Designing a nanobody against a Sediminicola histidine kinase

The target is a histidine kinase from Sediminicola, possibly a single domain of it: MKEVPHLNYIRELSGGDEVLEKKFIALIKNEFPIEKEIYLENLEDKKYKDTRQMVQKLKPKLNFLGLQEGYRLALRYEEDLQYEDPKLQKEFLEILERIESYINTL

The starting nanobody, numbered sequentially along its chain, is: QVQLVESGGGLVQAGGSLRLSCAASRSDIYIILMGWYRQAPGKQRELVADINALGITFYADSVKGRFTIARDNAKNTAYLQMNSLKPEDTAVYYCNAQIILDSFEELWGQGTQVTVSS

All structures and effects here are computed from a model's predictions of the interface, not measured.

Round 1. What does F58N/I100F/F104H do to the starting design?

Result: A large predicted loss. In CDR2, N58 gains a hydrogen bond to target R72. In CDR3, F100 and H104 both lose contact with target F64, and H104 exchanges packing on target I28 and K61 for hydrogen bonds to E31 and K61. Reduced hydrophobic contact may be the cost, but the three effects are inseparable here.

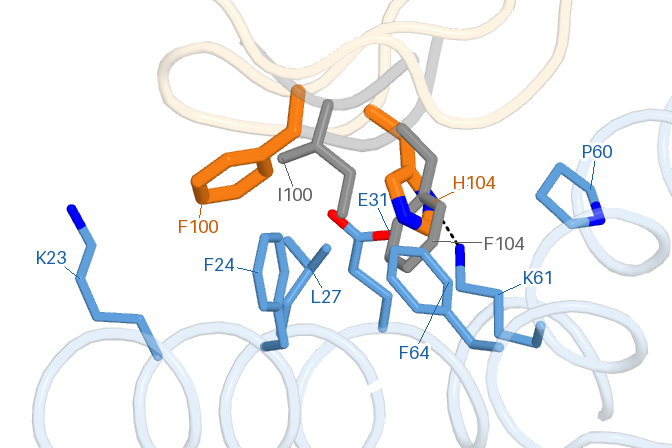
F104H and I100F near target F24, L27, E31 and F64, with old side chains gray, new ones orange and target residues blue. Here and below, any dashes link polar atoms that lie close in one sampled model; the text counts only contacts that most of the models share.

Round 2. How does Q98P in CDR3 fare?

Result: Predicted affinity decreases sharply. Q98 lies against target P60 and hydrogen-bonds to N63 and Y71, whereas the proline variant cannot be placed reliably. Proline's constrained backbone may distort the base of the loop.

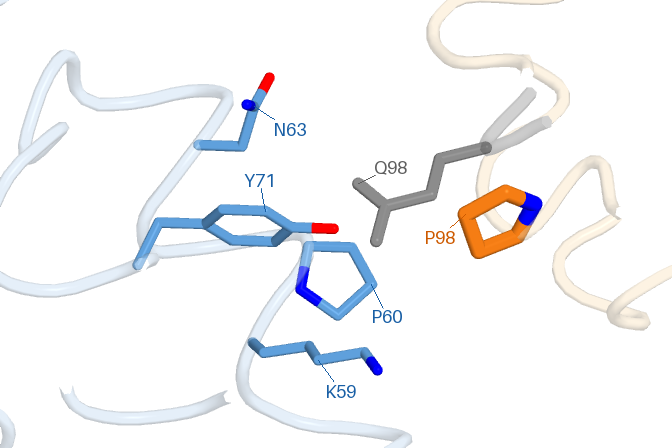
Q98P near target P60, N63 and Y71.

Round 3. What happens with F58N alone?

Result: The modelled interaction gets stronger, and this becomes the baseline. F58 only rests against target R72, while N58 hydrogen-bonds to it and touches L75. Binder D50 trades its salt bridge with R72 for a hydrogen bond to target Y71. A small amide seems to suit this partly polar site, which points to the CDR3 substitutions as the trouble in round 1.

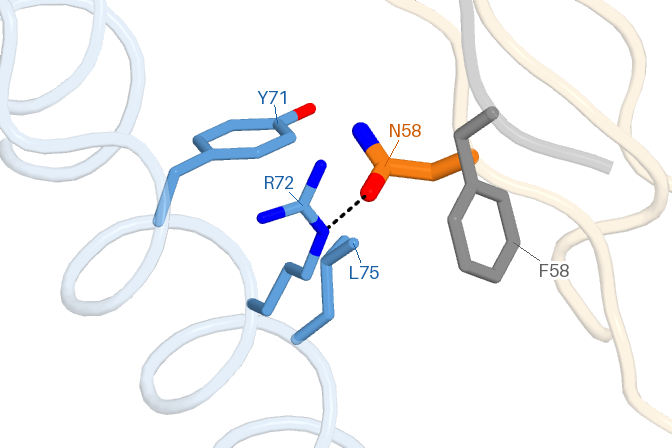
F58N near target Y71, R72 and L75.

Round 4. With N58 in place, what does Y30H/Q98E/E106S do?

Result: A large predicted gain, and all three are carried into the baseline. In CDR1, H30 keeps tyrosine's contacts with target L13, L20 and F24. E98 stays against target P60, and position 106 has no consistent contact before or after. Binder L33 now reaches target P60, and the backbone of binder L101 hydrogen-bonds to target K23. The loops may sit better, but no single substitution can be credited.

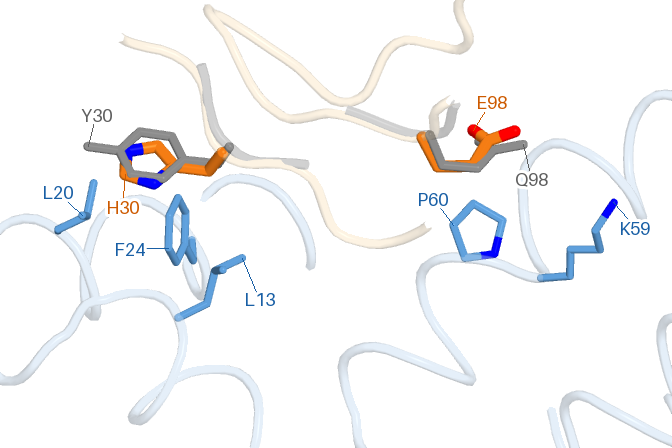
Y30H and Q98E near target L13, L20, F24 and P60.

Round 5. How does H30F/A53P/L54I compare with this baseline?

Result: The design is predicted to bind more weakly. F30 and I54 keep their predecessors' partners, but P53 in CDR2 loses the backbone hydrogen bond to target Y9, and binder I32 loses its own. Proline lacks a backbone NH and may upset the arrangement around Y9.

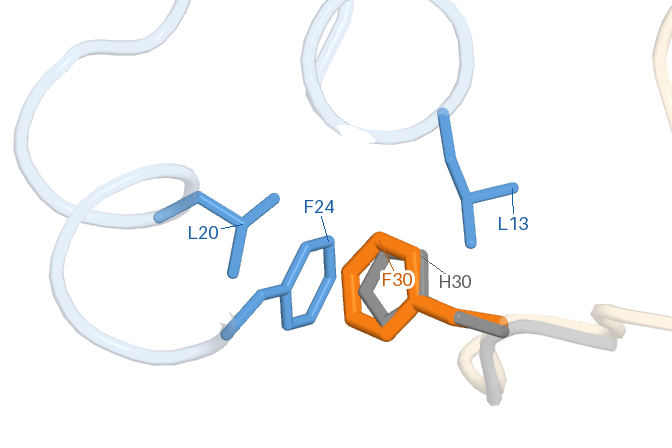
H30F near target L13, L20 and F24.

Round 6. What is the effect of D50P in CDR2?

Result: The modelled interaction gets much weaker. Proline still touches target Y71 but cannot hydrogen-bond to it, and binder N58 loses target Y71, R72 and L75. D50 probably helps organize this whole patch.

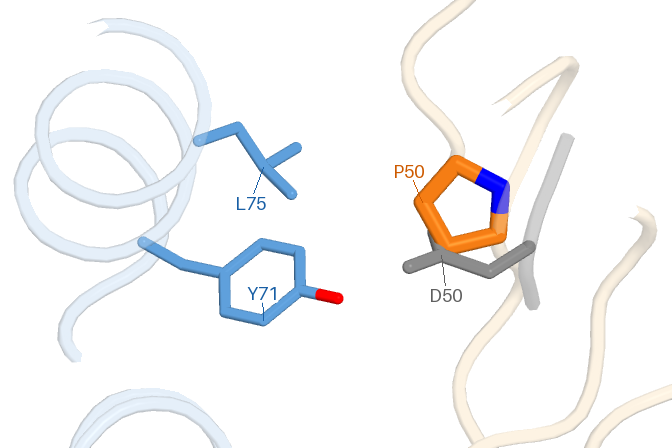
D50P near target Y71 and L75.

Round 7. What does F104R do in CDR3?

Result: Predicted affinity falls steeply. F104 nestles among target L27, I28, E31, K61 and F64. Arginine gives up that packing for a salt bridge with E31 and brings positive charge close to K61. The ion pair apparently cannot replace the ring.

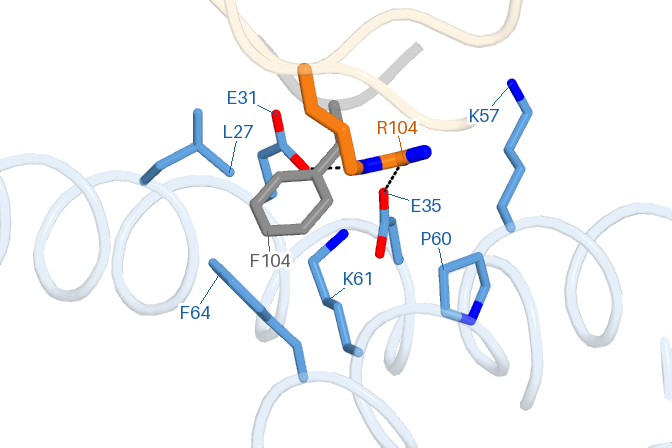
F104R near target L27, E31, K61 and F64.

Round 8. What about E98F?

Result: Predicted affinity is essentially unchanged, so E98 stays. Phenylalanine keeps the contact with target P60 and adds K59. Negative charge seems unnecessary here.

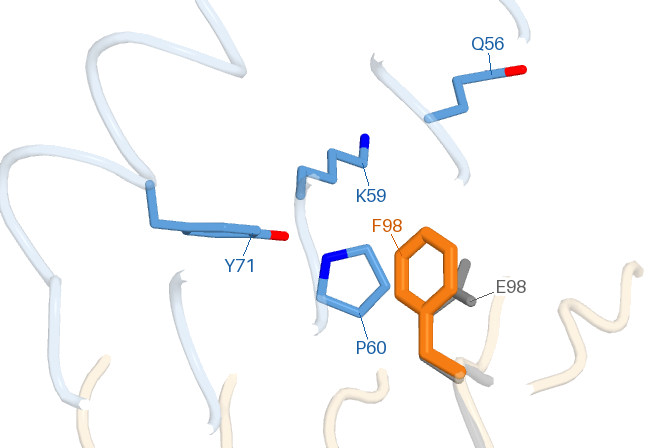
E98F near target K59 and P60.

Round 9. What happens on reversing position 58 with N58F?

Result: A large predicted loss. The ring leans on target R72, without asparagine's hydrogen bond or its contacts with Y71 and L75. This agrees with round 3.

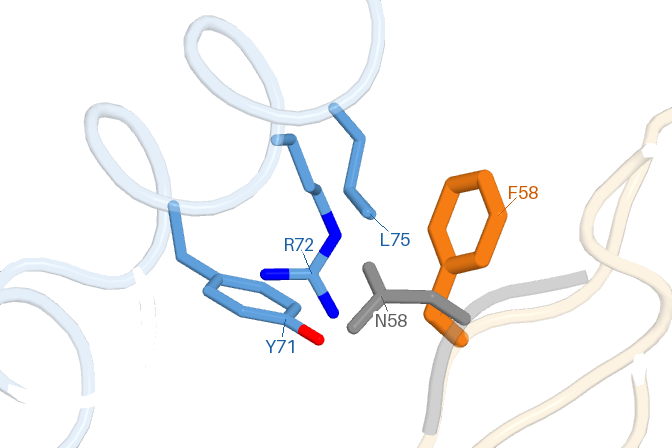
N58F near target Y71, R72 and L75.

Round 10. How does T57D/S103Y/F104E fare?

Result: The modelled interaction weakens. Positions 57 and 103 remain peripheral. E104 forms salt bridges with target K57 and K61, but abandons L27, I28 and F64 and sits near the like charges of E31 and E35. Lost hydrophobic packing is again a plausible cause.

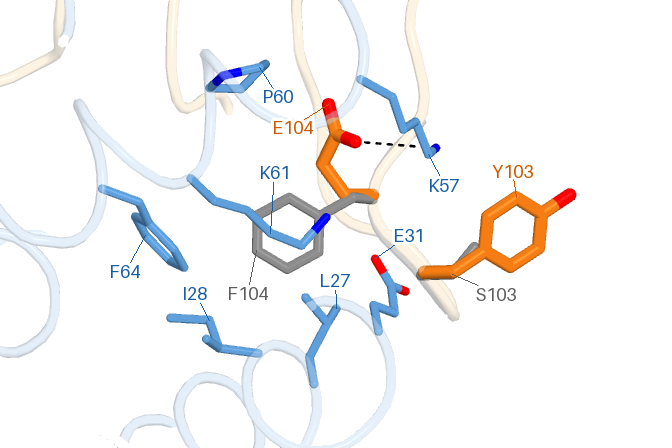
F104E and S103Y near target L27, E31, K57 and K61.

Round 11. What does D102K do in CDR3?

Result: Predicted affinity decreases. Either side chain only grazes target L27, so direct contact explains little. The hydrogen bonds from binder Y37 to target K59 and from binder L101 to target K23 disappear, suggesting an indirect effect of the charge reversal.

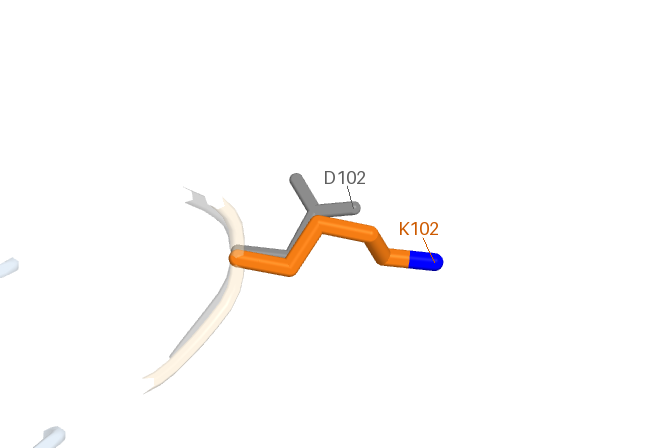
D102K, with no target residue close enough to draw.

Round 12. How does A53W/I100S/L101E compare?

Result: The design is predicted to bind far more weakly. W53 adds contact with target L13, and positions 53 and 101 keep their backbone hydrogen bonds. The small, polar S100 retains target F24 but loses F64, which may contribute.

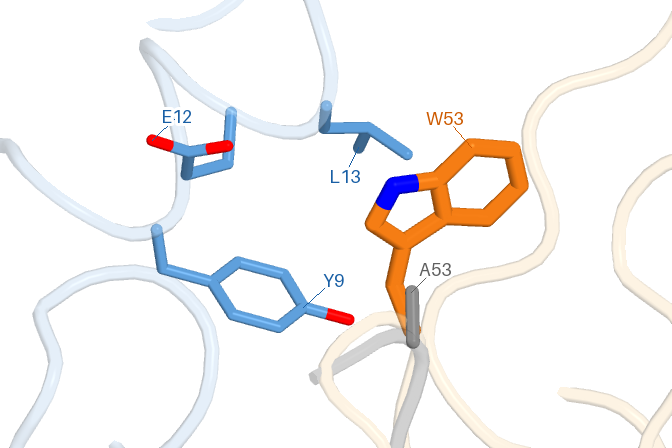
A53W near target Y9, E12 and L13.

Round 13. What comes of N52W/L54Y/D102L?

Result: A large predicted loss. W52 leaves target Y9 for P60, N63 and Y71, Y54 adds target F64 and N63, and L102 remains peripheral. Binder I32 loses its packing and hydrogen bond with Y9. The bulkier CDR2 may displace CDR1.

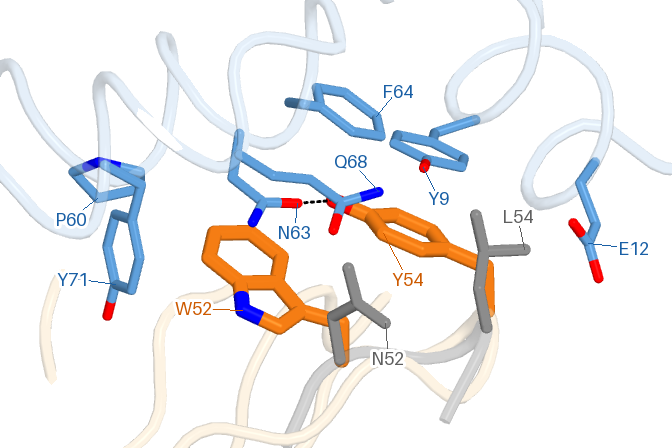
L54Y and N52W near target Y9, N63, F64 and Y71.

Round 14. What happens on restoring tyrosine with H30Y?

Result: Predicted binding holds level, and H30 is kept. Both rings sit against target L13, L20 and F24. The predicted gain in round 4 therefore probably owes more to Q98E, E106S or both.

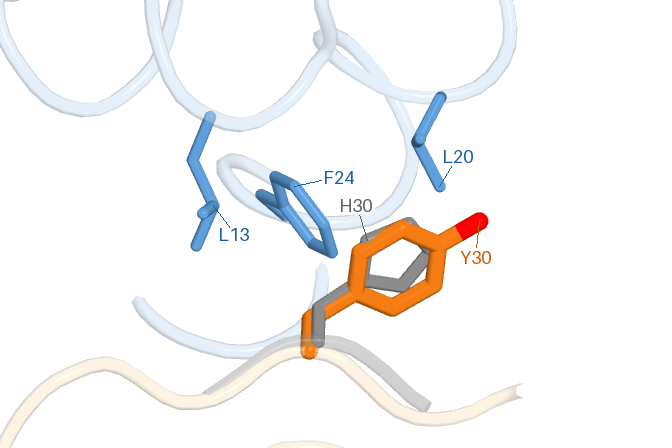
H30Y near target L13, L20 and F24.

Round 15. What does T57Y do in CDR2?

Result: The modelled interaction is about as strong as before, and T57 stays. Both residues merely brush target R72, so the larger ring seems to have little to grip.

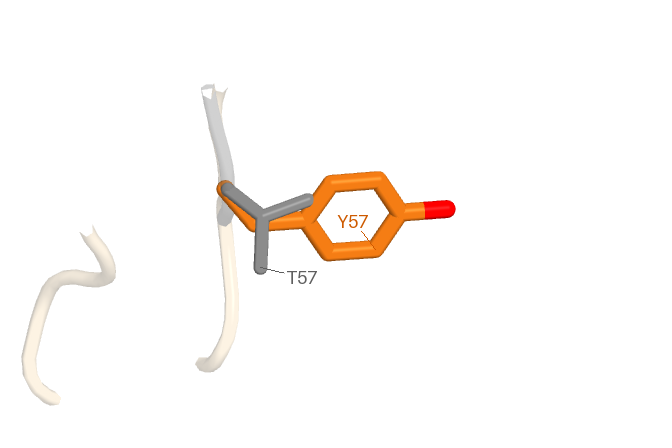
T57Y, with no target residue close enough to draw.

Round 16. How does L33D/I56W/S103D fare?

Result: Predicted affinity drops sharply. D33 replaces leucine's packing on target P60, N63 and Y71 with a hydrogen bond to N63, while W56 adds contact with target G66. D103 puts negative charge beside target E31, and binder F104 loses its backbone hydrogen bond there. Both lost packing and repulsion could matter.

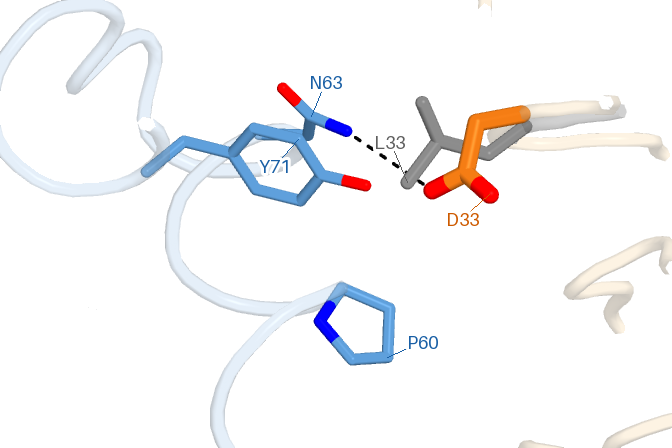
L33D near target P60, N63 and Y71.

Round 17. What is the effect of A53L/E98D/F104Y?

Result: The modelled interaction becomes much weaker. L53 adds target E12 and L13, D98 keeps target P60, and Y104 packs as phenylalanine does but lacks the backbone hydrogen bond to target E31. These modest contact changes do not readily explain so large an effect.

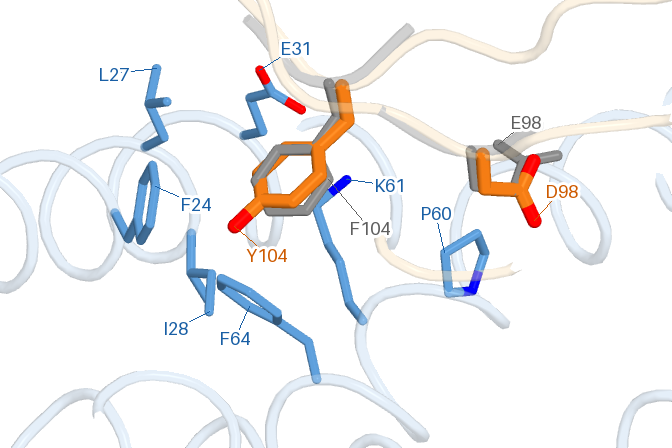
F104Y and E98D near target L27, E31, P60 and F64.

Round 18. What does L33Y/D50S/F104H do?

Result: A large predicted loss, with no reliable placement on the target. In the baseline, L33 and D50 meet target Y71 and F104 meets target F64. Altering all three may remove too much support, though their shares are unknown.

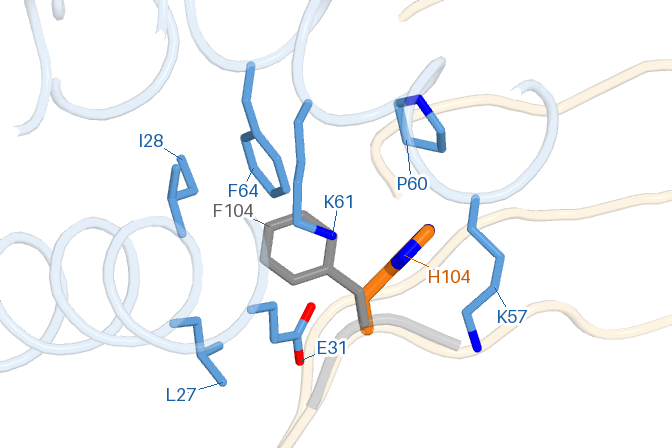
F104H near target L27, I28, K61 and F64.

The best design is the baseline from round 4, carrying Y30H/F58N/Q98E/E106S. It is predicted to bind far more tightly than the start, with a confidently modelled interface: QVQLVESGGGLVQAGGSLRLSCAASRSDIHIILMGWYRQAPGKQRELVADINALGITNYADSVKGRFTIARDNAKNTAYLQMNSLKPEDTAVYYCNAEIILDSFESLWGQGTQVTVSS

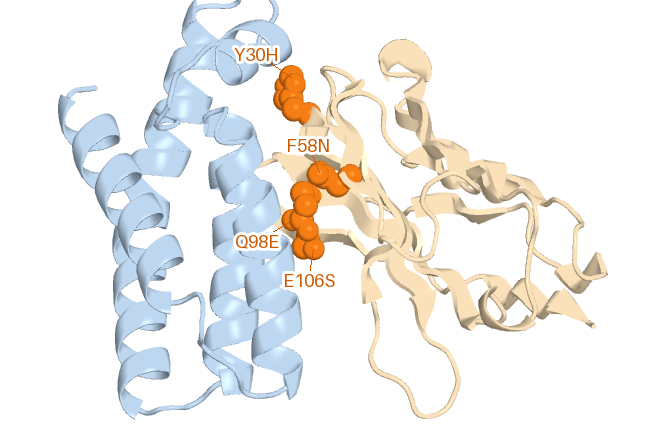
The final complex, with the target pale blue, the binder pale orange and side chains that differ from the start as orange spheres.

Against this helical surface, the predictions favor hydrophobic packing flanked by specific hydrogen bonds. Binder F104 covers target L27, I28 and F64, and every design replacing it shows a predicted loss, even with new salt bridges. Small, polar N58 and D50 suit target R72 and Y71. Substitutions made in combination suggest, less firmly, keeping aliphatic side chains at binder 33 and 100, and compact residues at 52 and 53, so that the backbones of I32 and A53 can hydrogen-bond to target Y9.

There is latitude at binder 30, where histidine or tyrosine fits target L13, L20 and F24, at 98, which accepts glutamate or phenylalanine, and at peripheral 57. The predictions disfavor proline at 50 and 98, phenylalanine at 58, lysine at 102 and charge at 104, and possibly proline at 53 and an acidic residue at 103 beside target E31.